The site on this target, a DUF2622 domain-containing protein from Pseudomonadota, poses a problem of mixed chemistry. Its helices put two small alanines among acidic and basic side chains, so a binder has to cover a shallow nonpolar patch while satisfying the charges around it. Every structure here was a prediction, and each effect on binding was judged by computationally assessing the modelled interface, with nothing measured.

The target sequence: MANFTVRVELHNASSNDYENLHERMEAADFSRTITTTSGEVYHLPNAEYSYSGNKTIEYVRDLARDTAKRVKPNPAILVTKSDGTRRWSGLDED

The starting binder, a nanobody of 113 residues: EVQLVESGGGVVQPGGSLRLSCVASRITYRLKTMAWYRQTPGNQRDWLATILLDGDTYYADSVKGRFTVSRDNAKNTVYLQMNSLRPEDTALYYCRDSEHQYWGQGTLVTVSS

Here is the predicted structure of the unmutated complex.
Amino acid sequence: MANFTVRVELHNASSNDYENLHERMEAADFSRTITTTSGEVYHLPNAEYSYSGNKTIEYVRDLARDTAKRVKPNPAILVTKSDGTRRWSGLDED
Amino acid sequence: EVQLVESGGGVVQPGGSLRLSCVASRITYRLKTMAWYRQTPGNQRDWLATILLDGDTYYADSVKGRFTVSRDNAKNTVYLQMNSLRPEDTALYYCRDSEHQYWGQGTLVTVSS
Repeated sequence: MANFTVRVELHNASSNDYENLHERMEAADFSRTITTTSGEVYHLPNAEYSYSGNKTIEYVRDLARDTAKRVKPNPAILVTKSDGTRRWSGLDED
Repeated sequence: EVQLVESGGGVVQPGGSLRLSCVASRITYRLKTMAWYRQTPGNQRDWLATILLDGDTYYADSVKGRFTVSRDNAKNTVYLQMNSLRPEDTALYYCRDSEHQYWGQGTLVTVSS
């Protein structure tokens, strides 16, 4: 079981394109939120997503890229595999 | 409250096909974005496919080309057509309302010779 943080940048995109991106990423098994061990749920920064599963980092990258391409061509994708818990400040609680 | 009801599971030989169905327990609850998952004992649920209200679809790599998710909005029903079934597809299959995190009870699919 691994957690991945995914950053997506769309080029030449409107705010509507980013709303479309959020919907499609969630449809493809990504989440806009993270959940603490105590069950609190927080929203990730815009165009950042979490993926949890027993998958390779390449699988997660390819799924994210293929999903974002439905919105705009040539999206920029960065995937980071968590080595442990993540830390944050200033996120909105769900 | 709202329960999702999966049906269509059963025992099938390798290479066979099954079609699963998902409906809401309340006739007034309209299905929106819906997803299929499966689970084997001791493991987390694995995402398989998602279908949006407009009919657009997303698939996990492990089932792409073999499974097809579809919907009939007039019947308020979502389907999973499973072809070329393999023993590793044996699992409890769930549909899920992605917006409200509602889950069904699951329908068992067993693929065995």

Numbering runs sequentially along each chain and follows no antibody scheme. At the start, the binder's CDR2 lay against the target's helical residues E23, R24, A27, A28 and R70. From the binder's framework, W47 covered target A28, D29 and L63, while Y37 hydrogen-bonded to target D29. Each step was made on the best design so far and compared with it.

Step 1 was Y58D, in CDR2. The tyrosine had hydrogen-bonded to target R24 and rested against R24, A27, A28 and R70. Computed binding went down sharply, and no reliable pose emerged. An acid near two arginines looks reasonable, but aspartate probably could not replace the ring's broad coverage of the alanines.

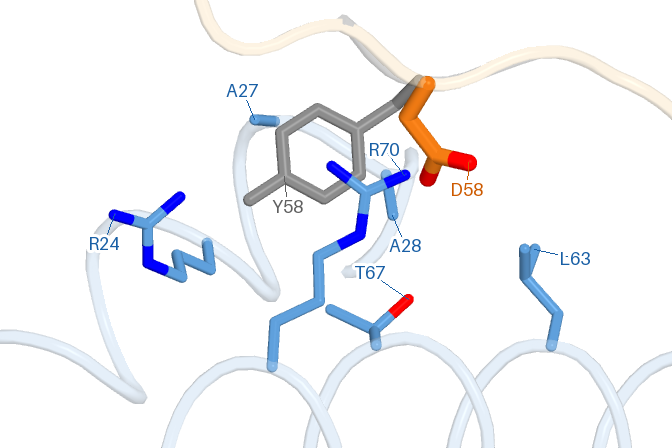
Y58D overlaid on the earlier pose, with the old side chain gray, the new one orange, and target R24, A27, A28, L63, T67 and R70 blue. Each close-up shows one of several predicted models, with close polar atoms joined by dashes; a bond that most other predictions lack is treated as absent in the text.

Step 2 tried T57I, at a CDR2 residue that held target R70 through a backbone hydrogen bond. The substitution was expected to reduce affinity. That bond survived, and binder D54 even gained a salt bridge to target R24, so the contacts did not explain the loss.

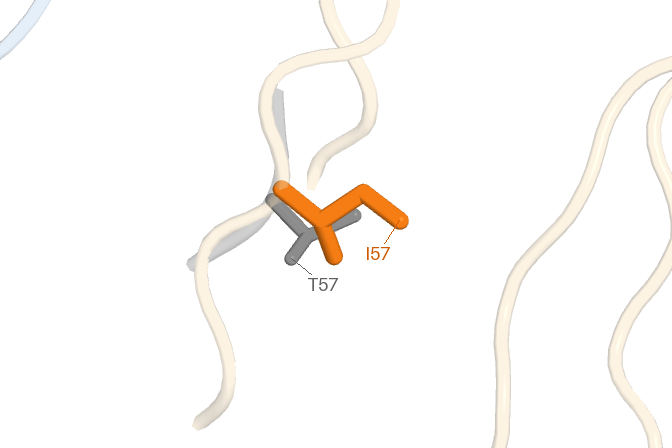
T57I, with no target residue close enough to be drawn.

In step 3, Y58R replaced the tyrosine lying across target R24, A27, A28 and R70. A large loss of affinity was predicted, and the binder could not be placed with confidence. Besides removing the ring, the substitution put a positive charge near two target arginines, which would likely repel it.

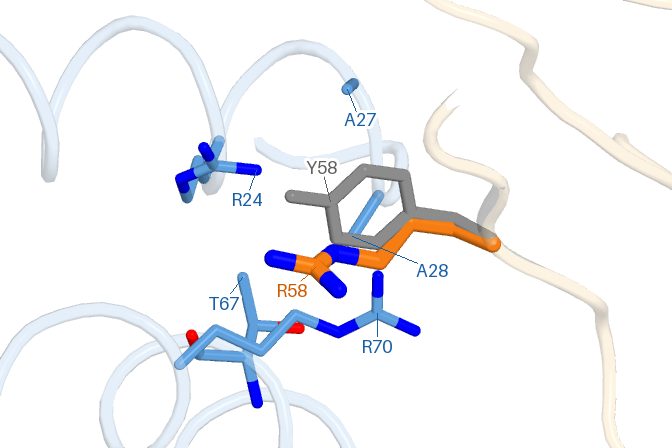
Y58R overlaid on the earlier pose, near target R24, A27, A28, T67 and R70.

Step 4, D56M, changed the CDR2 aspartate that formed salt bridges with target R24 and R70. Computed binding fell steeply, leaving no trustworthy pose. Methionine is neutral and cannot pair with either arginine, which suggested that this acid anchored the loop.

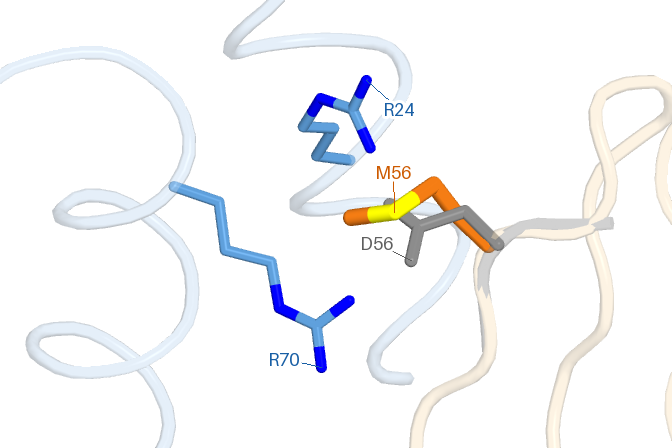
D56M overlaid on the earlier pose, beside target R24 and R70.

Step 5 combined L52I+Y58R in CDR2, where the leucine had touched target E23 and the tyrosine had spanned R24, R70 and the alanines. The pair was expected to reduce affinity greatly. No convincing complex formed, but Y58R had done the same alone, so little could be learned about the isoleucine.

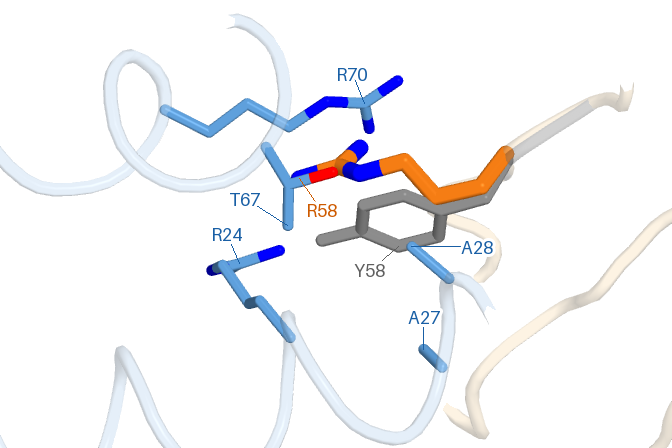
The Y58R substitution overlaid on the earlier pose, with target R24, A27, A28, T67 and R70.

Step 6 moved to CDR1 with T33A, at a threonine that made no consistent contact with the target. Computed binding went up, and this became the best design so far. The alanine had no steady partner either, but binder L52 traded its contact with target E23 for one with A27. The benefit was presumably indirect, perhaps because a smaller residue let the neighboring loop settle differently.

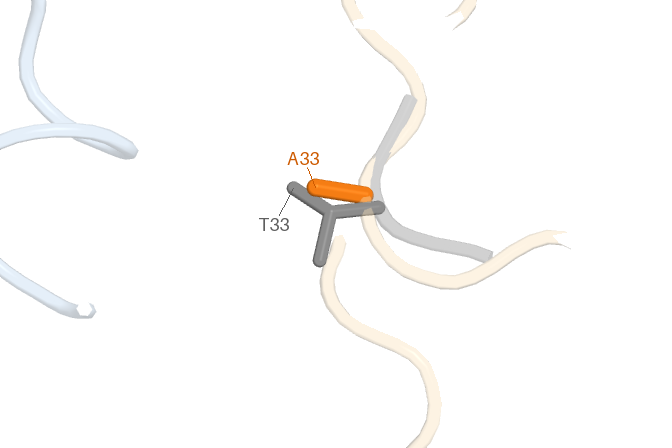
T33A, with no target residue within drawing distance.

Step 7 made two CDR2 substitutions, T50Y+T57S. Binder T50 had touched target A27 and hydrogen-bonded to its backbone, while T57 had made the backbone bond to target R70. Together they were expected to enhance affinity greatly, and both were carried forward alongside T33A.

The pose shifted. The new Y50 hydrogen-bonded to target R24 and covered A27 and A28, S57 kept the backbone bond to R70, and binder Y58 let go of R24. Elsewhere, binder A33 reached target E23, Y37 packed against target D29, and framework D46 formed a salt bridge with target K55, although binder L52 left A27. Y50 seemed to have taken over the job of Y58, but this step could not divide the credit between the two substitutions.

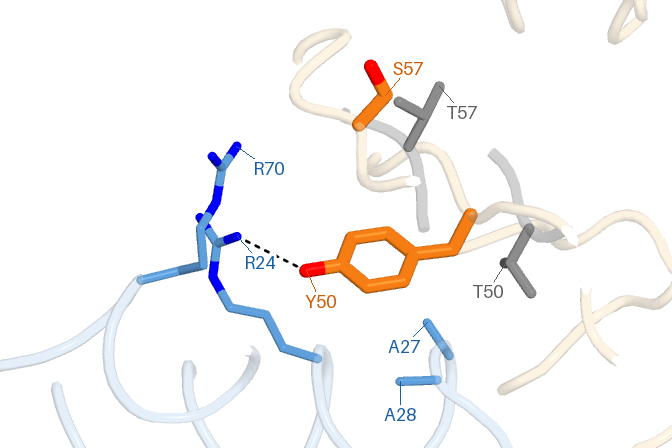
T50Y+T57S, with target R24, A27, A28 and R70.

Step 8, S57T, restored threonine where the serine's backbone was bonded to target R70. Computed binding dropped a long way. The pose moved again, and residue 57 lost steady contact with the target. Serine therefore mattered in the presence of Y50. Since the contact ran through the backbone, threonine's branched side chain may have disfavored the loop shape needed to make it.

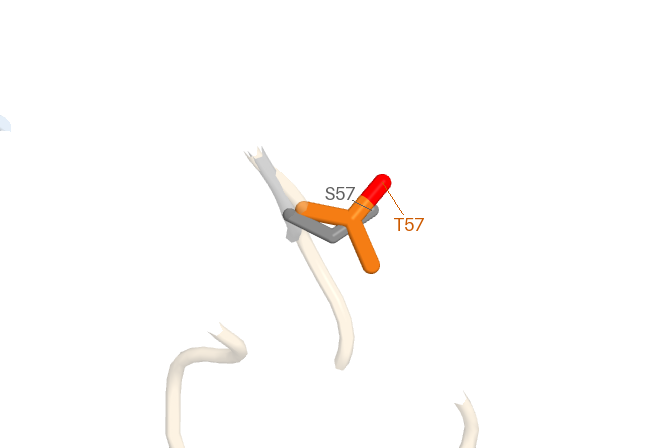
S57T, with the old binder laid onto the new pose and no target residue near enough to draw.

In step 9, Y50W replaced the tyrosine that bonded to target R24 and covered A27 and A28. This was expected to reduce affinity severely, and the model gave no dependable pose. Tryptophan is aromatic too, but it is bulkier and lacks the hydroxyl, so it probably could neither fit the same space nor reproduce the bond to R24.

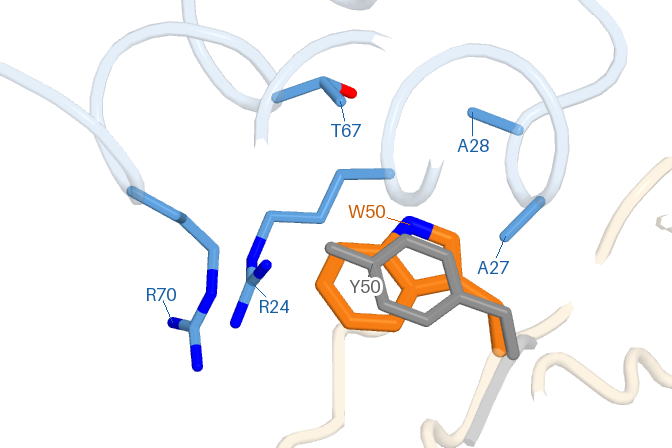
Y50W, shown with target R24, A27, A28, T67 and R70.

Step 10 was D56S+S98P. The aspartate had paired with target R24 and R70, and S98 in CDR3 had rested on target A27. Computed binding went far down, with no reliable placement of the binder. Losing the acid was a plausible cause given D56M, though proline could also have distorted CDR3.

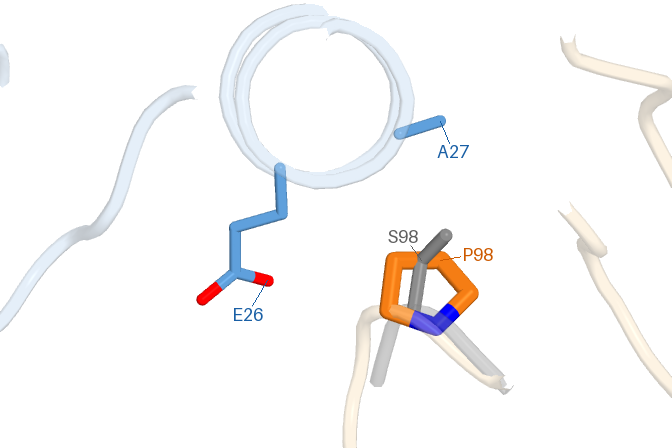
The S98P substitution overlaid on the earlier pose, next to target E26 and A27.

Step 11 tried S57K, again at the residue whose backbone held target R70. The prediction was a large reduction in affinity, without a credible pose. Lysine added length and a positive charge near an arginine. Taken with the isoleucine and threonine results, this suggested that the position preferred a small, unbranched side chain.

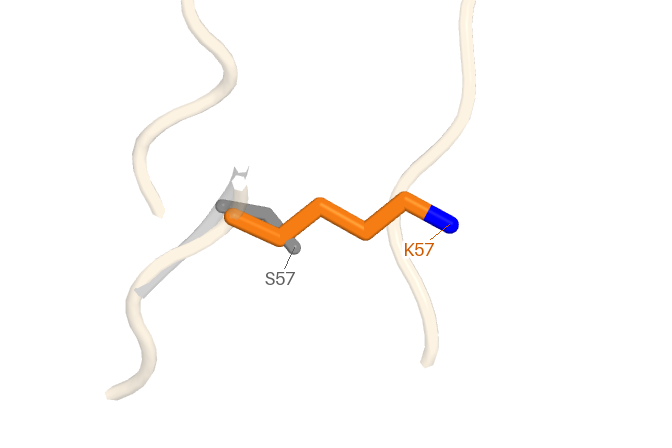
S57K overlaid on the earlier pose, with no target residue close enough to show.

Step 12 repeated Y58D, with the tyrosine now lying against target D66. The substitution was expected to enhance affinity, and it joined the best design so far. The new aspartate formed a salt bridge with target R70. The contrast with step 1 probably came from context: once Y50 covered the alanines and bonded to R24, the ring at 58 was dispensable. A substitution's effect can reverse after the pose has changed.

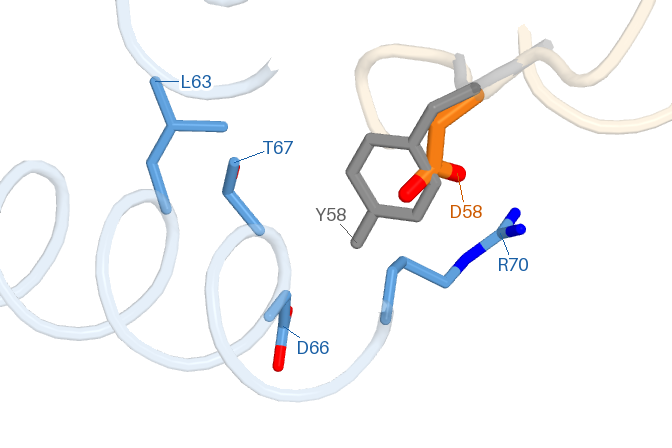
Y58D, with target L63, D66, T67 and R70.

Step 13, K32T, altered a CDR1 lysine that only grazed target E23. Computed binding went down. The threonine made similarly marginal contact, and binder Y50 stopped packing against target R24. The lysine may have offered longer-range attraction to the glutamate, or helped support the neighboring loops.

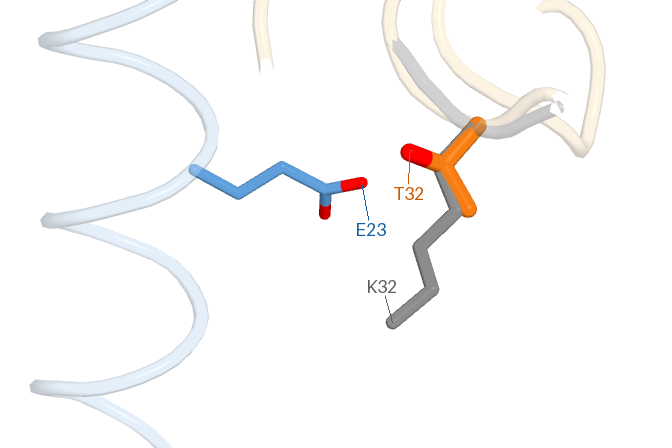
K32T, beside target E23.

Step 14 paired D56G+S98D, replacing the acid between target R24 and R70 and the serine on target A27. Affinity was expected to fall heavily, and no pose could be trusted. Glycine removed the salt bridges, while the new aspartate would have sat near target E26, a like charge. Either could have contributed.

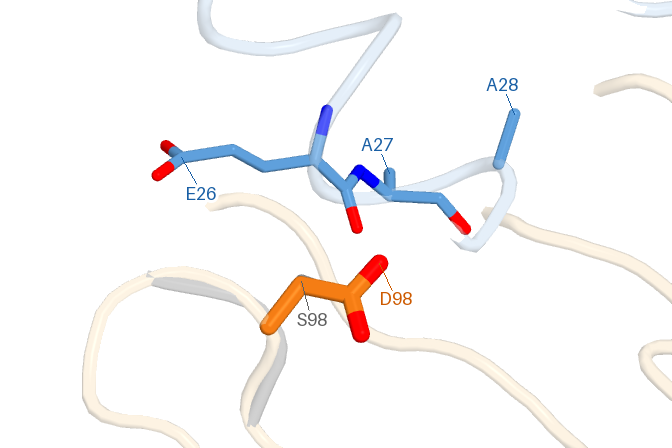
The S98D substitution overlaid on the earlier pose, with target E26, A27 and A28.

In step 15, Q101F changed a CDR3 glutamine that just brushed target E26. Computed binding stayed about level, and the substitution was not kept. The phenylalanine did pack against E26, but a nonpolar ring on a charged residue at the rim apparently added little.

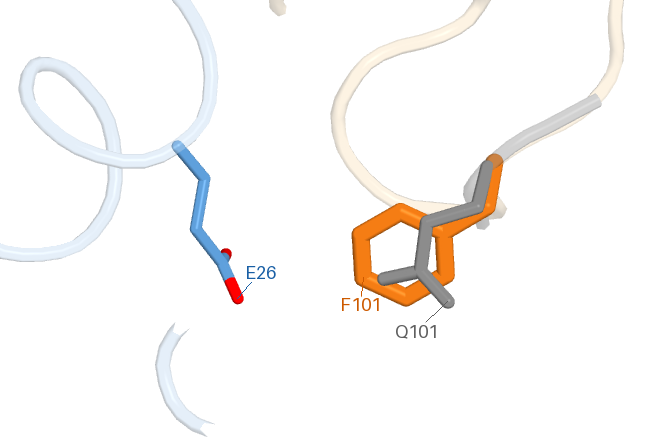
Q101F, next to target E26.

Step 16 was D56Y+D58Y. Binder D56 had bridged target R24 and R70, and D58 had paired with R70. Computed binding went down drastically, and the complex had no dependable arrangement. Tyrosine at 58 had been accommodated in the otherwise identical design from step 7, so the loss of the pose pointed to D56Y, which presumably left the arginines without their main partner.

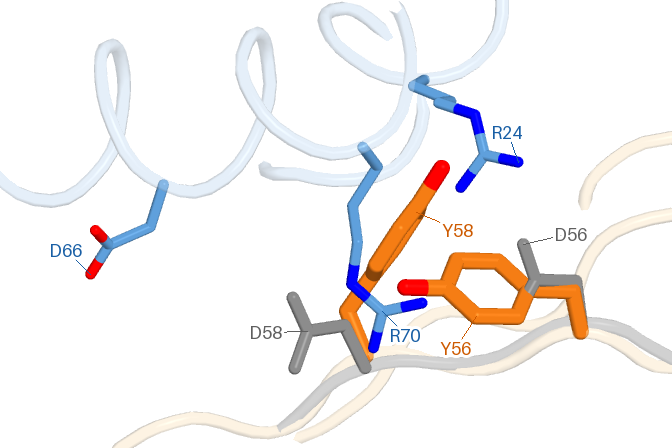
D56Y+D58Y overlaid on the earlier pose, with target R24, D66 and R70.

Step 17, A33L, enlarged the CDR1 alanine that sat against target E23. It was expected to reduce affinity. Leucine still touched E23, but binder Y50 lost its packing on target R24, L52 lost E23, and S98 lost A27. The extra bulk seemed to hold neighboring residues off the helix, consistent with alanine having also done better than threonine here.

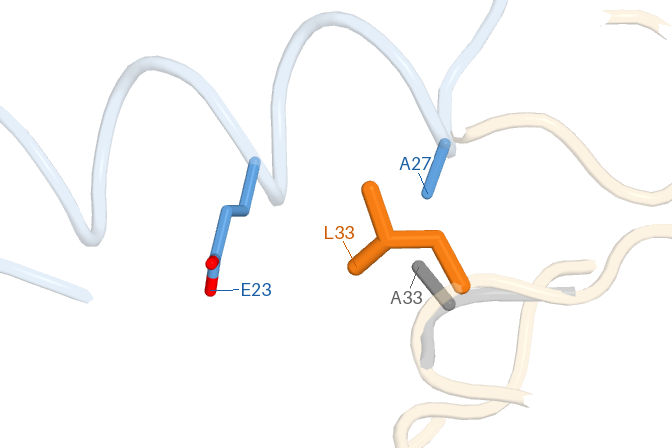
A33L, with target E23 and A27.

Step 18 tried L52Y, at the CDR2 leucine lying along target E23 and R24. A steep drop in computed binding followed, and the binder found no reliable pose. The long, rigid ring was probably too large for the space against the helix.

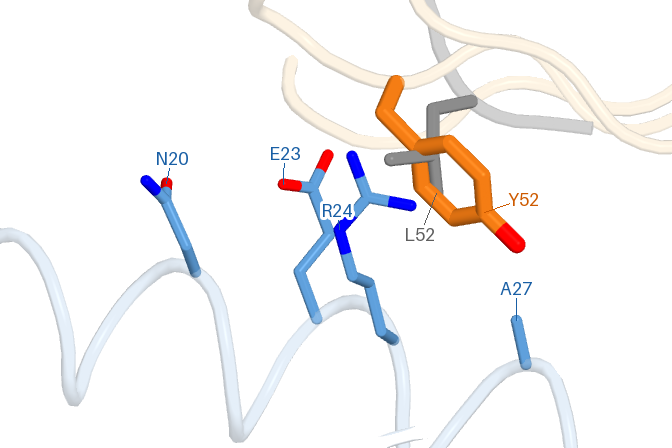
L52Y, shown with target N20, E23, R24 and A27.

Step 19 combined L52I+D58S, replacing the leucine on target E23 and R24 and the aspartate paired with target R70. Predicted affinity was essentially unchanged, so neither was carried forward. Isoleucine kept the contact with R24 but lost E23, and serine scarcely reached R70. Binder A33 gained a backbone hydrogen bond to target E23, while binder Q44 left target G53. The salt bridge at 58 thus looked optional, although the two substitutions may have offset each other.

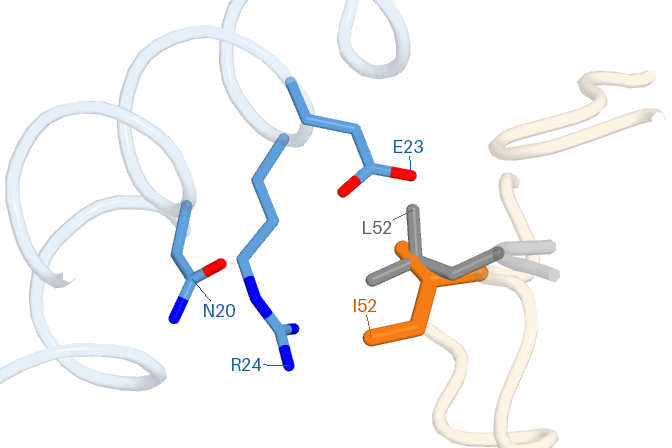
The L52I substitution, with target N20, E23 and R24.

The best design overall was the one from step 12, carrying T33A+T50Y+T57S+Y58D. Its modelled interface was confident, and it was expected to bind far more strongly than the starting nanobody.

Its sequence: EVQLVESGGGVVQPGGSLRLSCVASRITYRLKAMAWYRQTPGNQRDWLAYILLDGDSDYADSVKGRFTVSRDNAKNTVYLQMNSLRPEDTALYYCRDSEHQYWGQGTLVTVSS

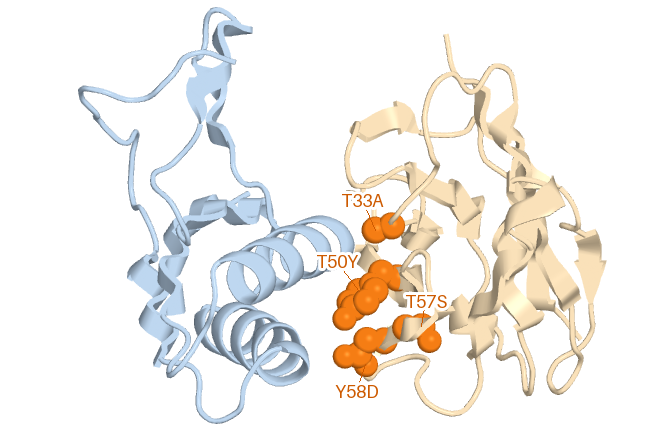
The whole final complex, with the target pale blue, the binder pale orange, and the side chains that differ from the start as orange spheres.

For this target, the predictions favored an interface centered on CDR2. They favored aspartate at binder position 56, between target R24 and R70, and every variant that lacked it lost its pose. They also favored a tyrosine that covered target A27 and A28 while hydrogen-bonding to R24, best supplied from position 50 together with serine at 57, whose backbone held R70. With those in place, aspartate at 58 did better than tyrosine, and serine there was tolerated alongside I52.

Around that core, the predictions favored a medium aliphatic residue at binder position 52, alanine at 33 and lysine at 32, all near target E23. The framework contributed W47 over target A28, D29 and L63, Y37 on D29, D46 on K55 and Q44 near M1 and N54, though none of these was varied. The things to avoid were positive charge at binder positions 57 and 58, branching at 57, tryptophan at 50, extra bulk at 33 or 52, and removing the tyrosine over the target's alanines before another residue could cover them.